# Fitting an antibody to holo-[acyl-carrier-protein] synthase

The target is holo-[acyl-carrier-protein] synthase from Orientia tsutsugamushi, the enzyme that attaches a phosphopantetheine arm to acyl carrier protein.

Target sequence: MIYGIGTDIIHIPRIEQLINKYSTKFINRILGKNEITIYQSLSIKQQTNFVAKRFAGKESVAKAIGTGITSSLLLRDIEILNNNLGKPIVYIPNAAKILLNNIKLTEYKIDISLSDDYPLAIAFTVISASI

The site is a mostly helical surface that includes a short connecting loop. The binder is an antibody Fv, numbered sequentially along each chain.

Starting design: VH: QVQLVQSGAEVKKPGSSVKVSCKASGYDSSKSPISWVRQAPGQGLEYLGIIVFKVDKSNYNEKFKGRVTITADKSTSTAYMELSSLRSEDTAVYYCARGTATPEEAGKPMSVWGQGTMVTVSS VL: DVVMTQSPLSLPVTLGQPASISCRSSQSLVYSNGNTYLYWFQQRPGQSPRRLIYKASNRDSGVPDRFSGSGSGTDFTLKISRVEAEDVGVYYCMQLYDGPPTFGQGTKLEIK

Predicted starting complex, target first:
Amino acid sequence: MIYGIGTDIIHIPRIEQLINKYSTKFINRILGKNEITIYQSLSIKQQTNFVAKRFAGKESVAKAIGTGITSSLLLRDIEILNNNLGKPIVYIPNAAKILLNNIKLTEYKIDISLSDDYPLAIAFTVISASI
Amino acid sequence: QVQLVQSGAEVKKPGSSVKVSCKASGYDSSKSPISWVRQAPGQGLEYLGIIVFKVDKSNYNEKFKGRVTITADKSTSTAYMELSSLRSEDTAVYYCARGTATPEEAGKPMSVWGQGTMVTVSS
Amino acid sequence: DVVMTQSPLSLPVTLGQPASISCRSSQSLVYSNGNTYLYWFQQRPGQSPRRLIYKASNRDSGVPDRFSGSGSGTDFTLKISRVEAEDVGVYYCMQLYDGPPTFGQGTKLEIK
Repeated sequence: MIYGIGTDIIHIPRIEQLINKYSTKFINRILGKNEITIYQSLSIKQQTNFVAKRFAGKESVAKAIGTGITSSLLLRDIEILNNNLGKPIVYIPNAAKILLNNIKLTEYKIDISLSDDYPLAIAFTVISASI
Repeated sequence: QVQLVQSGAEVKKPGSSVKVSCKASGYDSSKSPISWVRQAPGQGLEYLGIIVFKVDKSNYNEKFKGRVTITADKSTSTAYMELSSLRSEDTAVYYCARGTATPEEAGKPMSVWGQGTMVTVSS
Repeated sequence: DVVMTQSPLSLPVTLGQPASISCRSSQSLVYSNGNTYLYWFQQRPGQSPRRLIYKASNRDSGVPDRFSGSGSGTDFTLKISRVEAEDVGVYYCMQLYDGPPTFGQGTKLEIK
């Protein structure tokens, strides 16, 4: 059963401008600690794409949960990391887990797909019941 | 003040594997990525891959994907590069190198290099 | 991958004279922040590489001011205003703009 879906599209040039203007202040607002360490290992073009995809991805996750980004669900609190096959895996904060549990969604799965083709980055998130 | 110390030279037979270590010292190296670069005798530099210790995430040059494995031991601040199915053309000096750990210093890669490890593949 | 092409591959030079090494990339290395993601390394005989120049024109700490980097877009130059005996070695350009780091073939600087 599908609980929710979320999509987001972002212009990569907008992310470029924010990185150029705010530098580490912007990066720290968007990325979690584990994502920052990956970001630091990338070429400059890969860094921009990484941030744009993560921005779109986290917005799509928040939409799929149903709250959007709020004071209790910040972008940096959501982490999107890759497994050994390169598949993106979503990690949500405890506050979001509690919210899903309060609506009796205790057996769920969050799946995400990320893509980019300059100047666009897109994300799509599905939250489903595991049964 | 930051140093990278690599394991000693190795002589290997074709078809075997080699594992080279790179120990970081001087400051908290658990946050700094480690890159691996090789140099065949009389030739230029060739990038192999990188590991980010904190998340145990490795990325590889596609040319070596499937033969190279880069791992880390955070407790000893040591990165490892293992190359399998060795051939004579894998004879090279293997270097580890690191960039900065801070976002403010992004764009200053490979500021510190290890001393290199000679790997000789001969029958 | 971004292809880096150096010239010359061998550069014999007289002590005290200037030297110039060219590096060309298969695509522009200039990012929208105005920075150019081009780097120069020196490898003295028997030693590990040492970074000399970062972001096309910035000297690393401890690098003599006789070394200078310049260029834009796809064409870059490393200059040594007056070559000294200690400058013997191989010089590499490298990009970190897109994809994995890639190096030029190297330029071997020798004293005539």

At the start, the heavy chain rests against target N34, T37, I38 and S41. The light chain's CDR-L1 loop meets target N20, I44 and T48, while CDR-L3 hydrogen-bonds to the backbone of target I44 and K45 and forms a salt bridge with that lysine.

Every structure and binding effect here is computed, and none has been measured. Each step tests one or more swaps against the reference, the best design so far.

## CDR-L1 and target N20

Is it true that light-chain N33→Y would impair recognition? Yes, predicted binding is far worse. The asparagine sits against target N20, whereas the tyrosine variant cannot be placed reliably on the target. The ring may be too bulky for this spot.

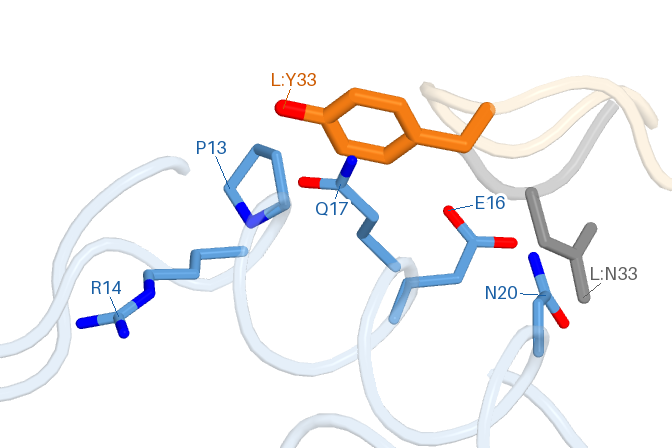
Light-chain N33→Y near target E16, Q17 and N20, with the old binder laid onto the new pose, the old side chain gray, the new one orange and the target blue. Dashes in these pictures mark polar contacts in a single prediction; the description keeps to bonds found in a majority of the models.

## The central loops and target T37 to Q47

Is heavy-chain K57→H + light-chain Y97→L + light-chain D98→E a help, a hindrance or neither? A predicted help, and it becomes the reference. Heavy-chain H57 settles against target I38, where the lysine only grazed target N82 and N83. Light-chain L97 keeps the tyrosine's contacts and adds a backbone hydrogen bond to target I44, while light-chain E98 preserves the salt bridge. Light-chain S32 and G99 gain hydrogen bonds to target E16 and S43, respectively, though light-chain L96 stops packing against S43. The swaps share the credit.

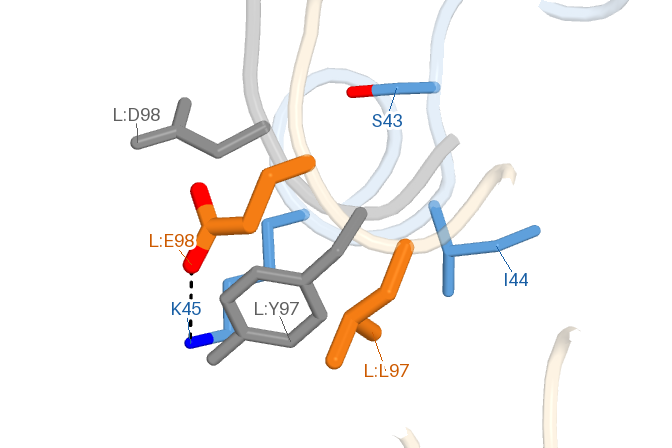
Light-chain Y97→L + D98→E beside target S43, I44 and K45.

Would passing over heavy-chain E104→I + A106→P with light-chain L96→S + P101→Y mean missing a better binder? No, predicted binding declines. Three idle positions find partners: heavy-chain I104 meets target Y39, heavy-chain P106 meets target I44 and Q47, and light-chain Y101 meets target S43. Light-chain S96 keeps its backbone bond to target I44, but light-chain L97 loses its own. The added contacts may come at the price of a strained fit.

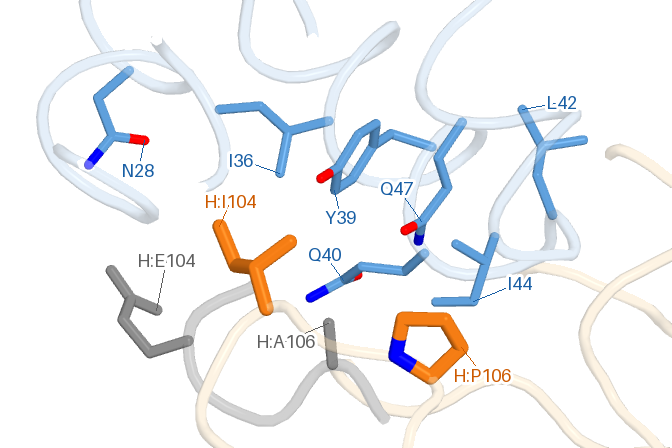
Heavy-chain E104→I + A106→P near target Y39, I44 and Q47.

Does heavy-chain S30→D + P33→I + K54→R + A101→T improve the fit? Yes, predicted binding improves slightly, making this the reference. On the heavy chain, I33 extends the proline's contact with target S41 to Q40, R54 hydrogen-bonds to target N34 where lysine only leaned on it, and T101 lies against target T37 and Q40. Heavy-chain D30 makes no lasting contact. Longer reach plausibly helps, though no swap is isolated.

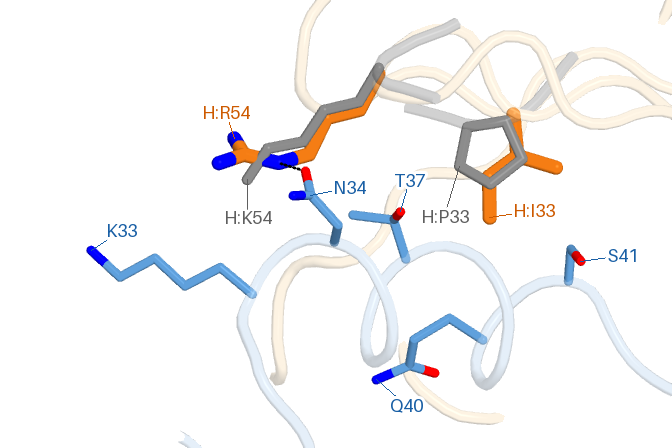
Heavy-chain K54→R + P33→I beside target N34, T37, Q40 and S41.

Would light-chain G99→S outcompete the reference? Probably not; they are predicted to be evenly matched. Serine keeps the backbone bond to target S43 and adds a hydrogen bond to target Q46. Meanwhile, heavy-chain R54 approaches the similarly charged target K33, which might offset any gain.

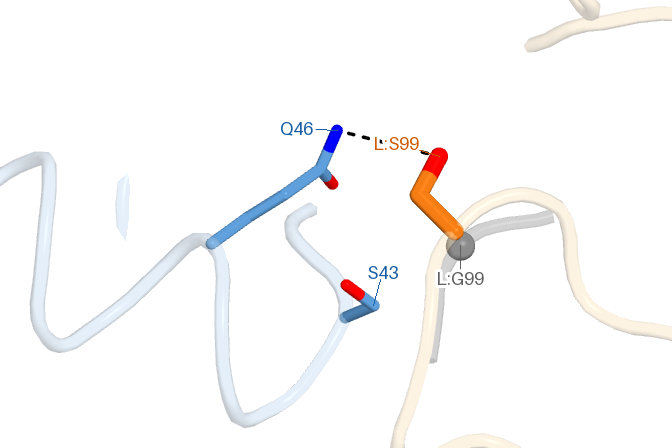
Light-chain G99→S beside target S43 and Q46.

Heavy-chain S58→T + heavy-chain M110→F + light-chain G99→S would impair recognition: true? Not true; predicted recognition stays steady. Neither heavy-chain position engages the target before or after. The serine trades glycine's bond to target S43 for one to Q46, and light-chain N33 leaves target N20 without evident net cost.

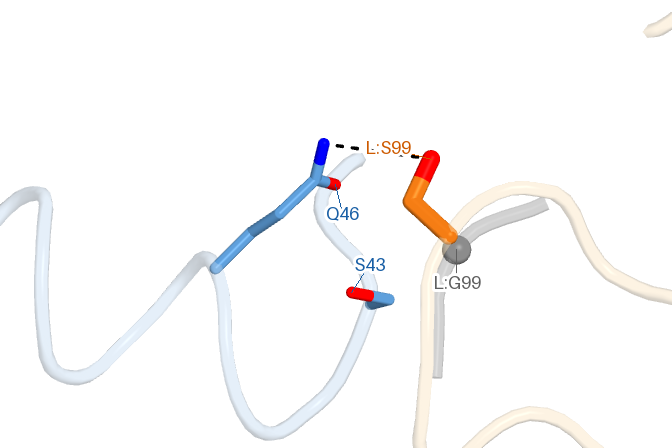
Light-chain G99→S with target S43 and Q46.

What is the verdict on heavy-chain T101→I: help, hindrance or neither? Neither, by prediction. Isoleucine gives up target T37 but stays against target Q40 and bonds to its backbone. That bond uses main-chain atoms, so it need not reflect any preference for a greasier side chain.

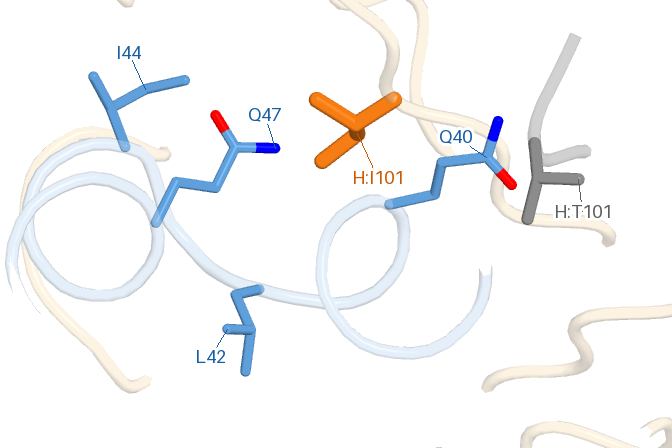
Heavy-chain T101→I near target Q40 and L42, with the old binder laid onto the new pose.

## Around target I44 and Q40

Would skipping light-chain N33→Y + L96→S + L97→N + G99→H mean losing a better binder? No, predicted binding is far worse. The old residues touch target N20 and hydrogen-bond along target S43 to K45, while the variant finds no dependable placement. N33→Y is a likely contributor, since it was so damaging alone, but the others may add to the harm.

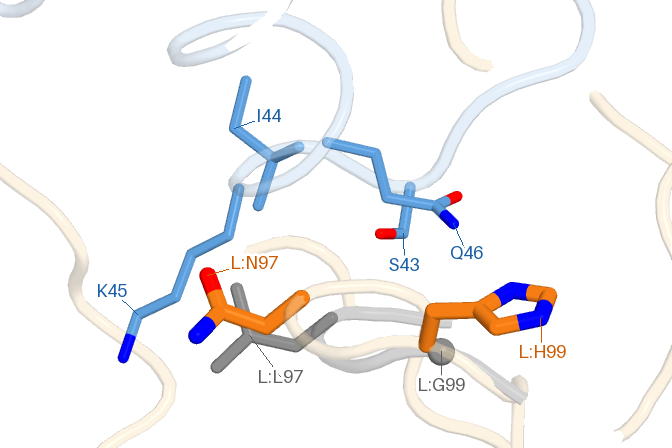
Light-chain L97→N + G99→H near target S43, I44, K45 and Q46.

Does heavy-chain V52→A + light-chain L96→N + light-chain G99→D improve complementarity? No, modelled binding worsens sharply. The alanine still reaches target T37, but CDR-L3 comes loose. Light-chain N96 merely brushes target I44, light-chain D99 touches target Q46 in place of bonding to S43, and light-chain L97 loses its backbone bond to target K45. Disrupted backbone pairing is a plausible cause, though no single swap can be blamed.

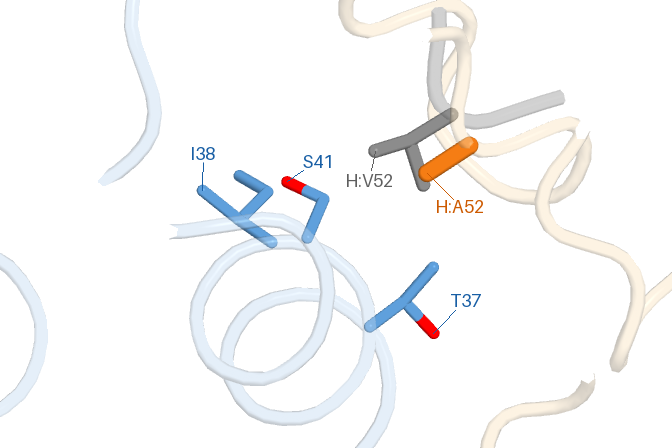
Heavy-chain V52→A beside target T37, I38 and S41.

Would heavy-chain N59→L + T101→A with light-chain Y31→S + L96→Q beat the reference? No, it is predicted to lose badly, with no trustworthy bound structure. Light-chain Y31 had hydrogen-bonded to target E16 and T48 while lying against target I44 and K45. Serine keeps a hydroxyl but lacks the ring and its reach, making that swap a natural suspect among the four.

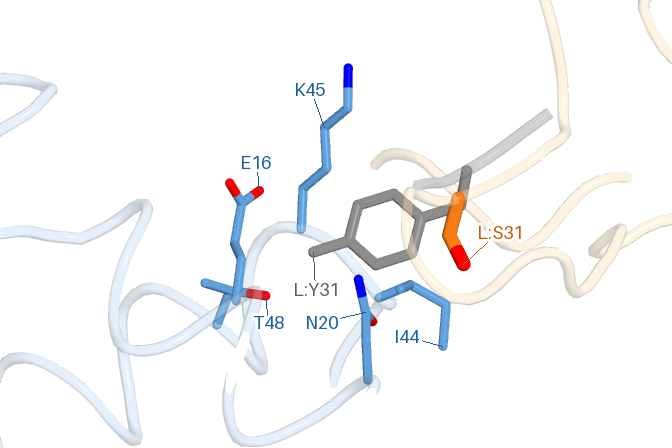
Light-chain Y31→S near target E16, I44, K45 and T48.

Is it true that heavy-chain T101→G would impair recognition? No, it is expected to hold steady. Threonine's packing against target T37 and Q40 gives way to a backbone hydrogen bond to Q40, and heavy-chain P103 picks up target I27 and I36. With glycine, threonine and isoleucine faring alike, this side chain seems to matter little.

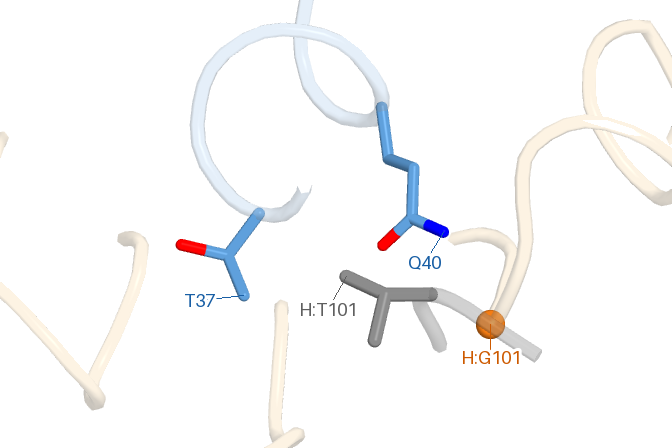
Heavy-chain T101→G beside target T37 and Q40.

Does light-chain L96→N help, hinder or do neither? It helps predicted binding and becomes the reference. Asparagine retains the backbone bond to target I44 and adds contact with target S43, perhaps because a polar amide suits a serine neighbour better than leucine does. The earlier failure involving this swap therefore probably arose from its companions or the combination.

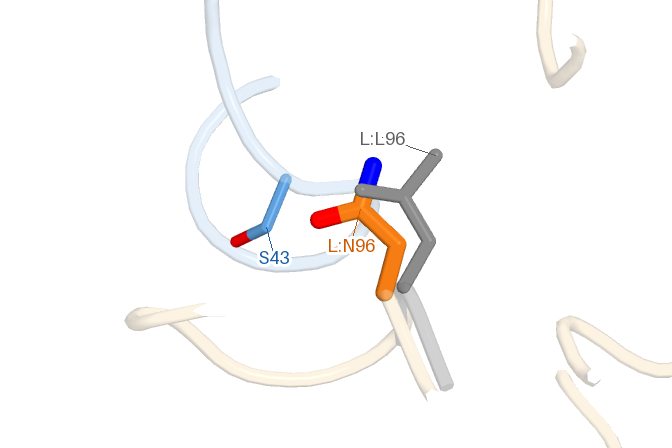
Light-chain L96→N beside target S43.

Would leaving out heavy-chain G99→N + E104→I + A106→P with light-chain G99→S forfeit a better binder? No, predicted binding is about the same. Heavy-chain I104 reaches target S23, T24 and Y39, heavy-chain P106 covers target L42 to I44 and Q47, and heavy-chain N99 stays idle. Light-chain S99 shifts from target S43 to Q46, and light-chain N96 lets go of target S43 and I44. The two chains may be competing for one patch.

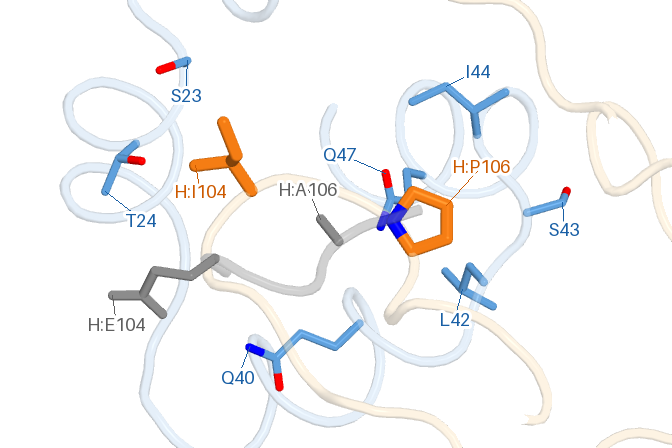
Heavy-chain A106→P + E104→I near target S23, T24, S43 and I44, with the old binder laid onto the new pose.

## Beside target K33 and K45

Does heavy-chain R54→W make a better match for the target? No, predicted binding is far worse. Tryptophan removes the like-charge pairing with target K33 and still meets target N34 and T37. However, heavy-chain I33 slips off target Q40 and S41, and heavy-chain V52 moves from target T37 to I38. The rigid ring seems to displace neighbours that a flexible arginine accommodates.

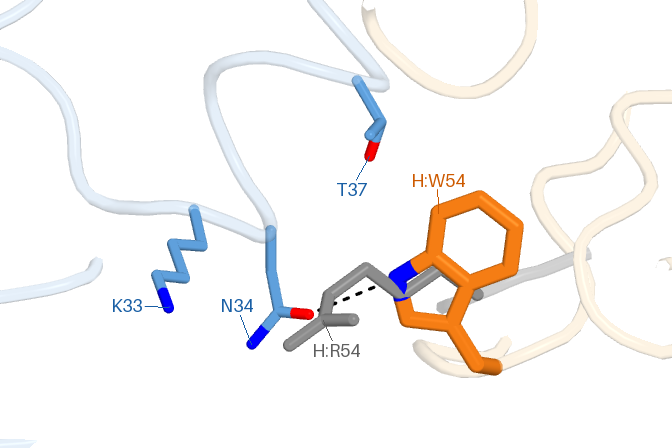
Heavy-chain R54→W beside target K33, N34 and T37.

Would light-chain E98→D outcompete the reference? No, it is predicted to lose narrowly. Both acids form the salt bridge with target K45, but with aspartate, heavy-chain I33 loses target Q40 and S41, and heavy-chain R54 no longer packs against target N34. Glutamate's extra methylene may give both chains room to seat at once.

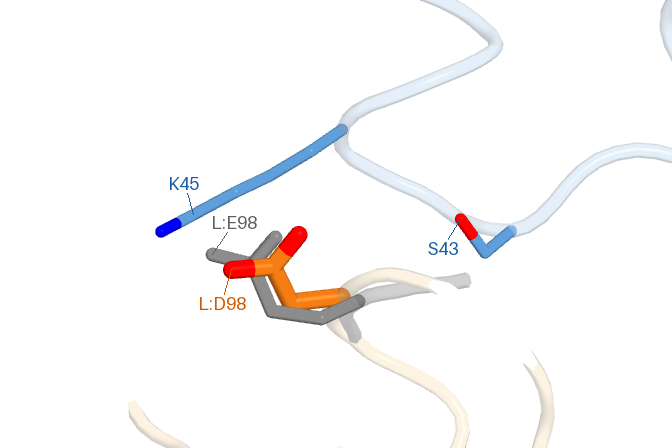
Light-chain E98→D beside target S43 and K45.

## The rim around target I38 to L42

Heavy-chain D56→L + S58→T + T102→D with light-chain D60→A would impair recognition: true? Not true; predicted recognition hardly changes. Heavy-chain position 102 only skims target Q40 with either side chain, and the other three have no lasting contact. The altered charges are probably too peripheral to matter.

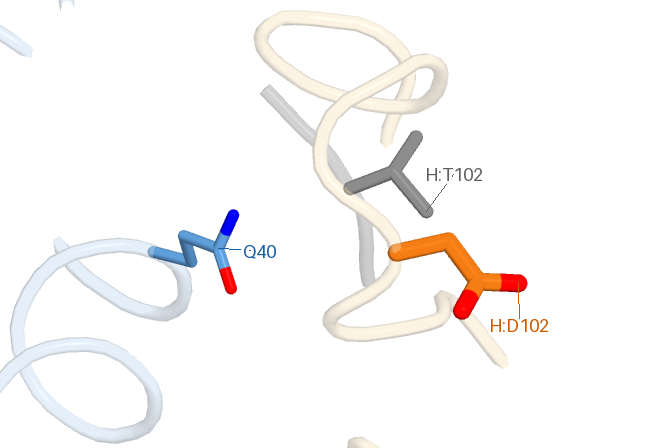
Heavy-chain T102→D near target Q40.

Is heavy-chain G99→N a help, a hindrance or neither? Neither, in the prediction. Glycine has no steady partner, and asparagine just grazes target Q40. Heavy-chain E104 gains a hydrogen bond to target T24 while heavy-chain H57 leaves target I38, apparently an even trade.

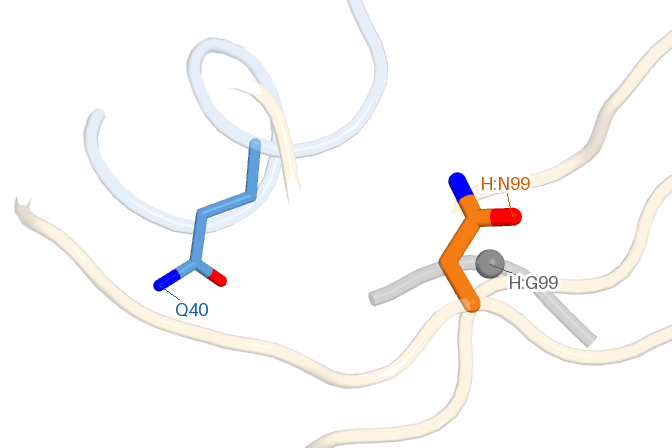
Heavy-chain G99→N near target Q40.

Would setting aside heavy-chain V52→A + H57→F with light-chain G99→S + P101→Y mean missing a better binder? No, predicted binding declines. The alanine keeps target T37, and the phenylalanine spans target I38 and L42. Light-chain Y101 moves against target S43, as light-chain N96 loses its packing there and light-chain S99 lacks glycine's hydrogen bond. Crowding is possible, but the contacts do not settle the cause.

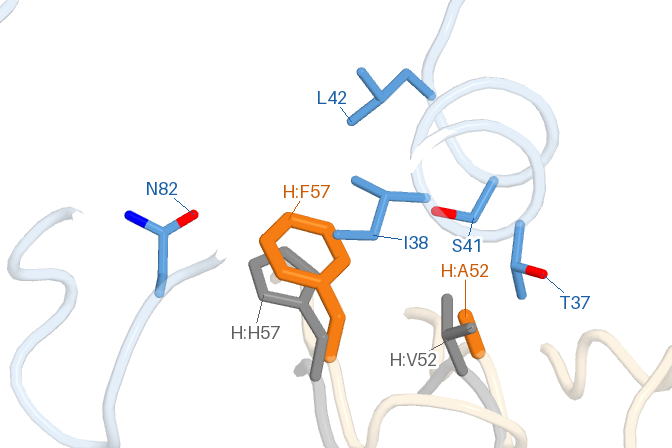
Heavy-chain H57→F + V52→A near target T37, I38 and L42.

## The whole interface

The best design carries heavy-chain S30→D + P33→I + K54→R + K57→H + A101→T and light-chain L96→N + Y97→L + D98→E. It is predicted to bind far better than the start, with moderate confidence in the modelled interface.

Final design: VH: QVQLVQSGAEVKKPGSSVKVSCKASGYDSDKSIISWVRQAPGQGLEYLGIIVFRVDHSNYNEKFKGRVTITADKSTSTAYMELSSLRSEDTAVYYCARGTTTPEEAGKPMSVWGQGTMVTVSS VL: DVVMTQSPLSLPVTLGQPASISCRSSQSLVYSNGNTYLYWFQQRPGQSPRRLIYKASNRDSGVPDRFSGSGSGTDFTLKISRVEAEDVGVYYCMQNLEGPPTFGQGTKLEIK

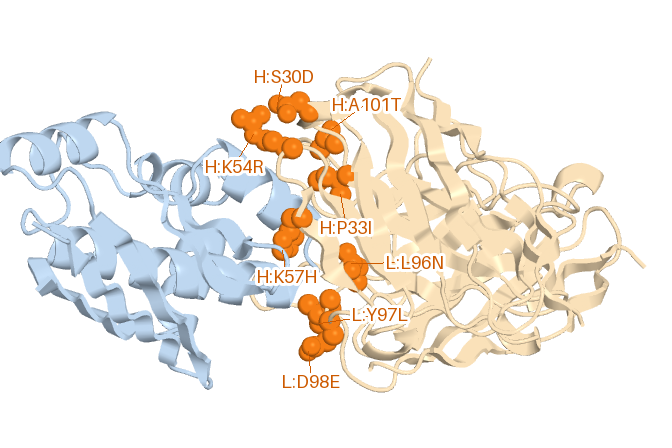
The final complex, with the target pale blue, the binder pale orange and side chains that differ from the start as orange spheres.

The predictions favor a CDR-L3 whose backbone hydrogen-bonds along target S43 to K45. On the light chain, that means a polar N96, a nonpolar L97, a long acid at 98, and glycine or serine at 99. Light-chain Y31 appears to support this grip with both its ring and its hydroxyl.

On the heavy chain, they favor aliphatic side chains at 33, 50, 52 and 55 along the target helix from N34 to S41, with a flexible hydrogen-bond donor at 54 and histidine fitting at 57. Heavy-chain position 101 is forgiving, and extra CDR-H3 contacts do not reliably pay.

They argue against large rings at light-chain 33 and heavy-chain 54. Heavy-chain V52→A and light-chain Y31→S, G99→D and P101→Y also deserve caution, although each was tested only alongside other swaps.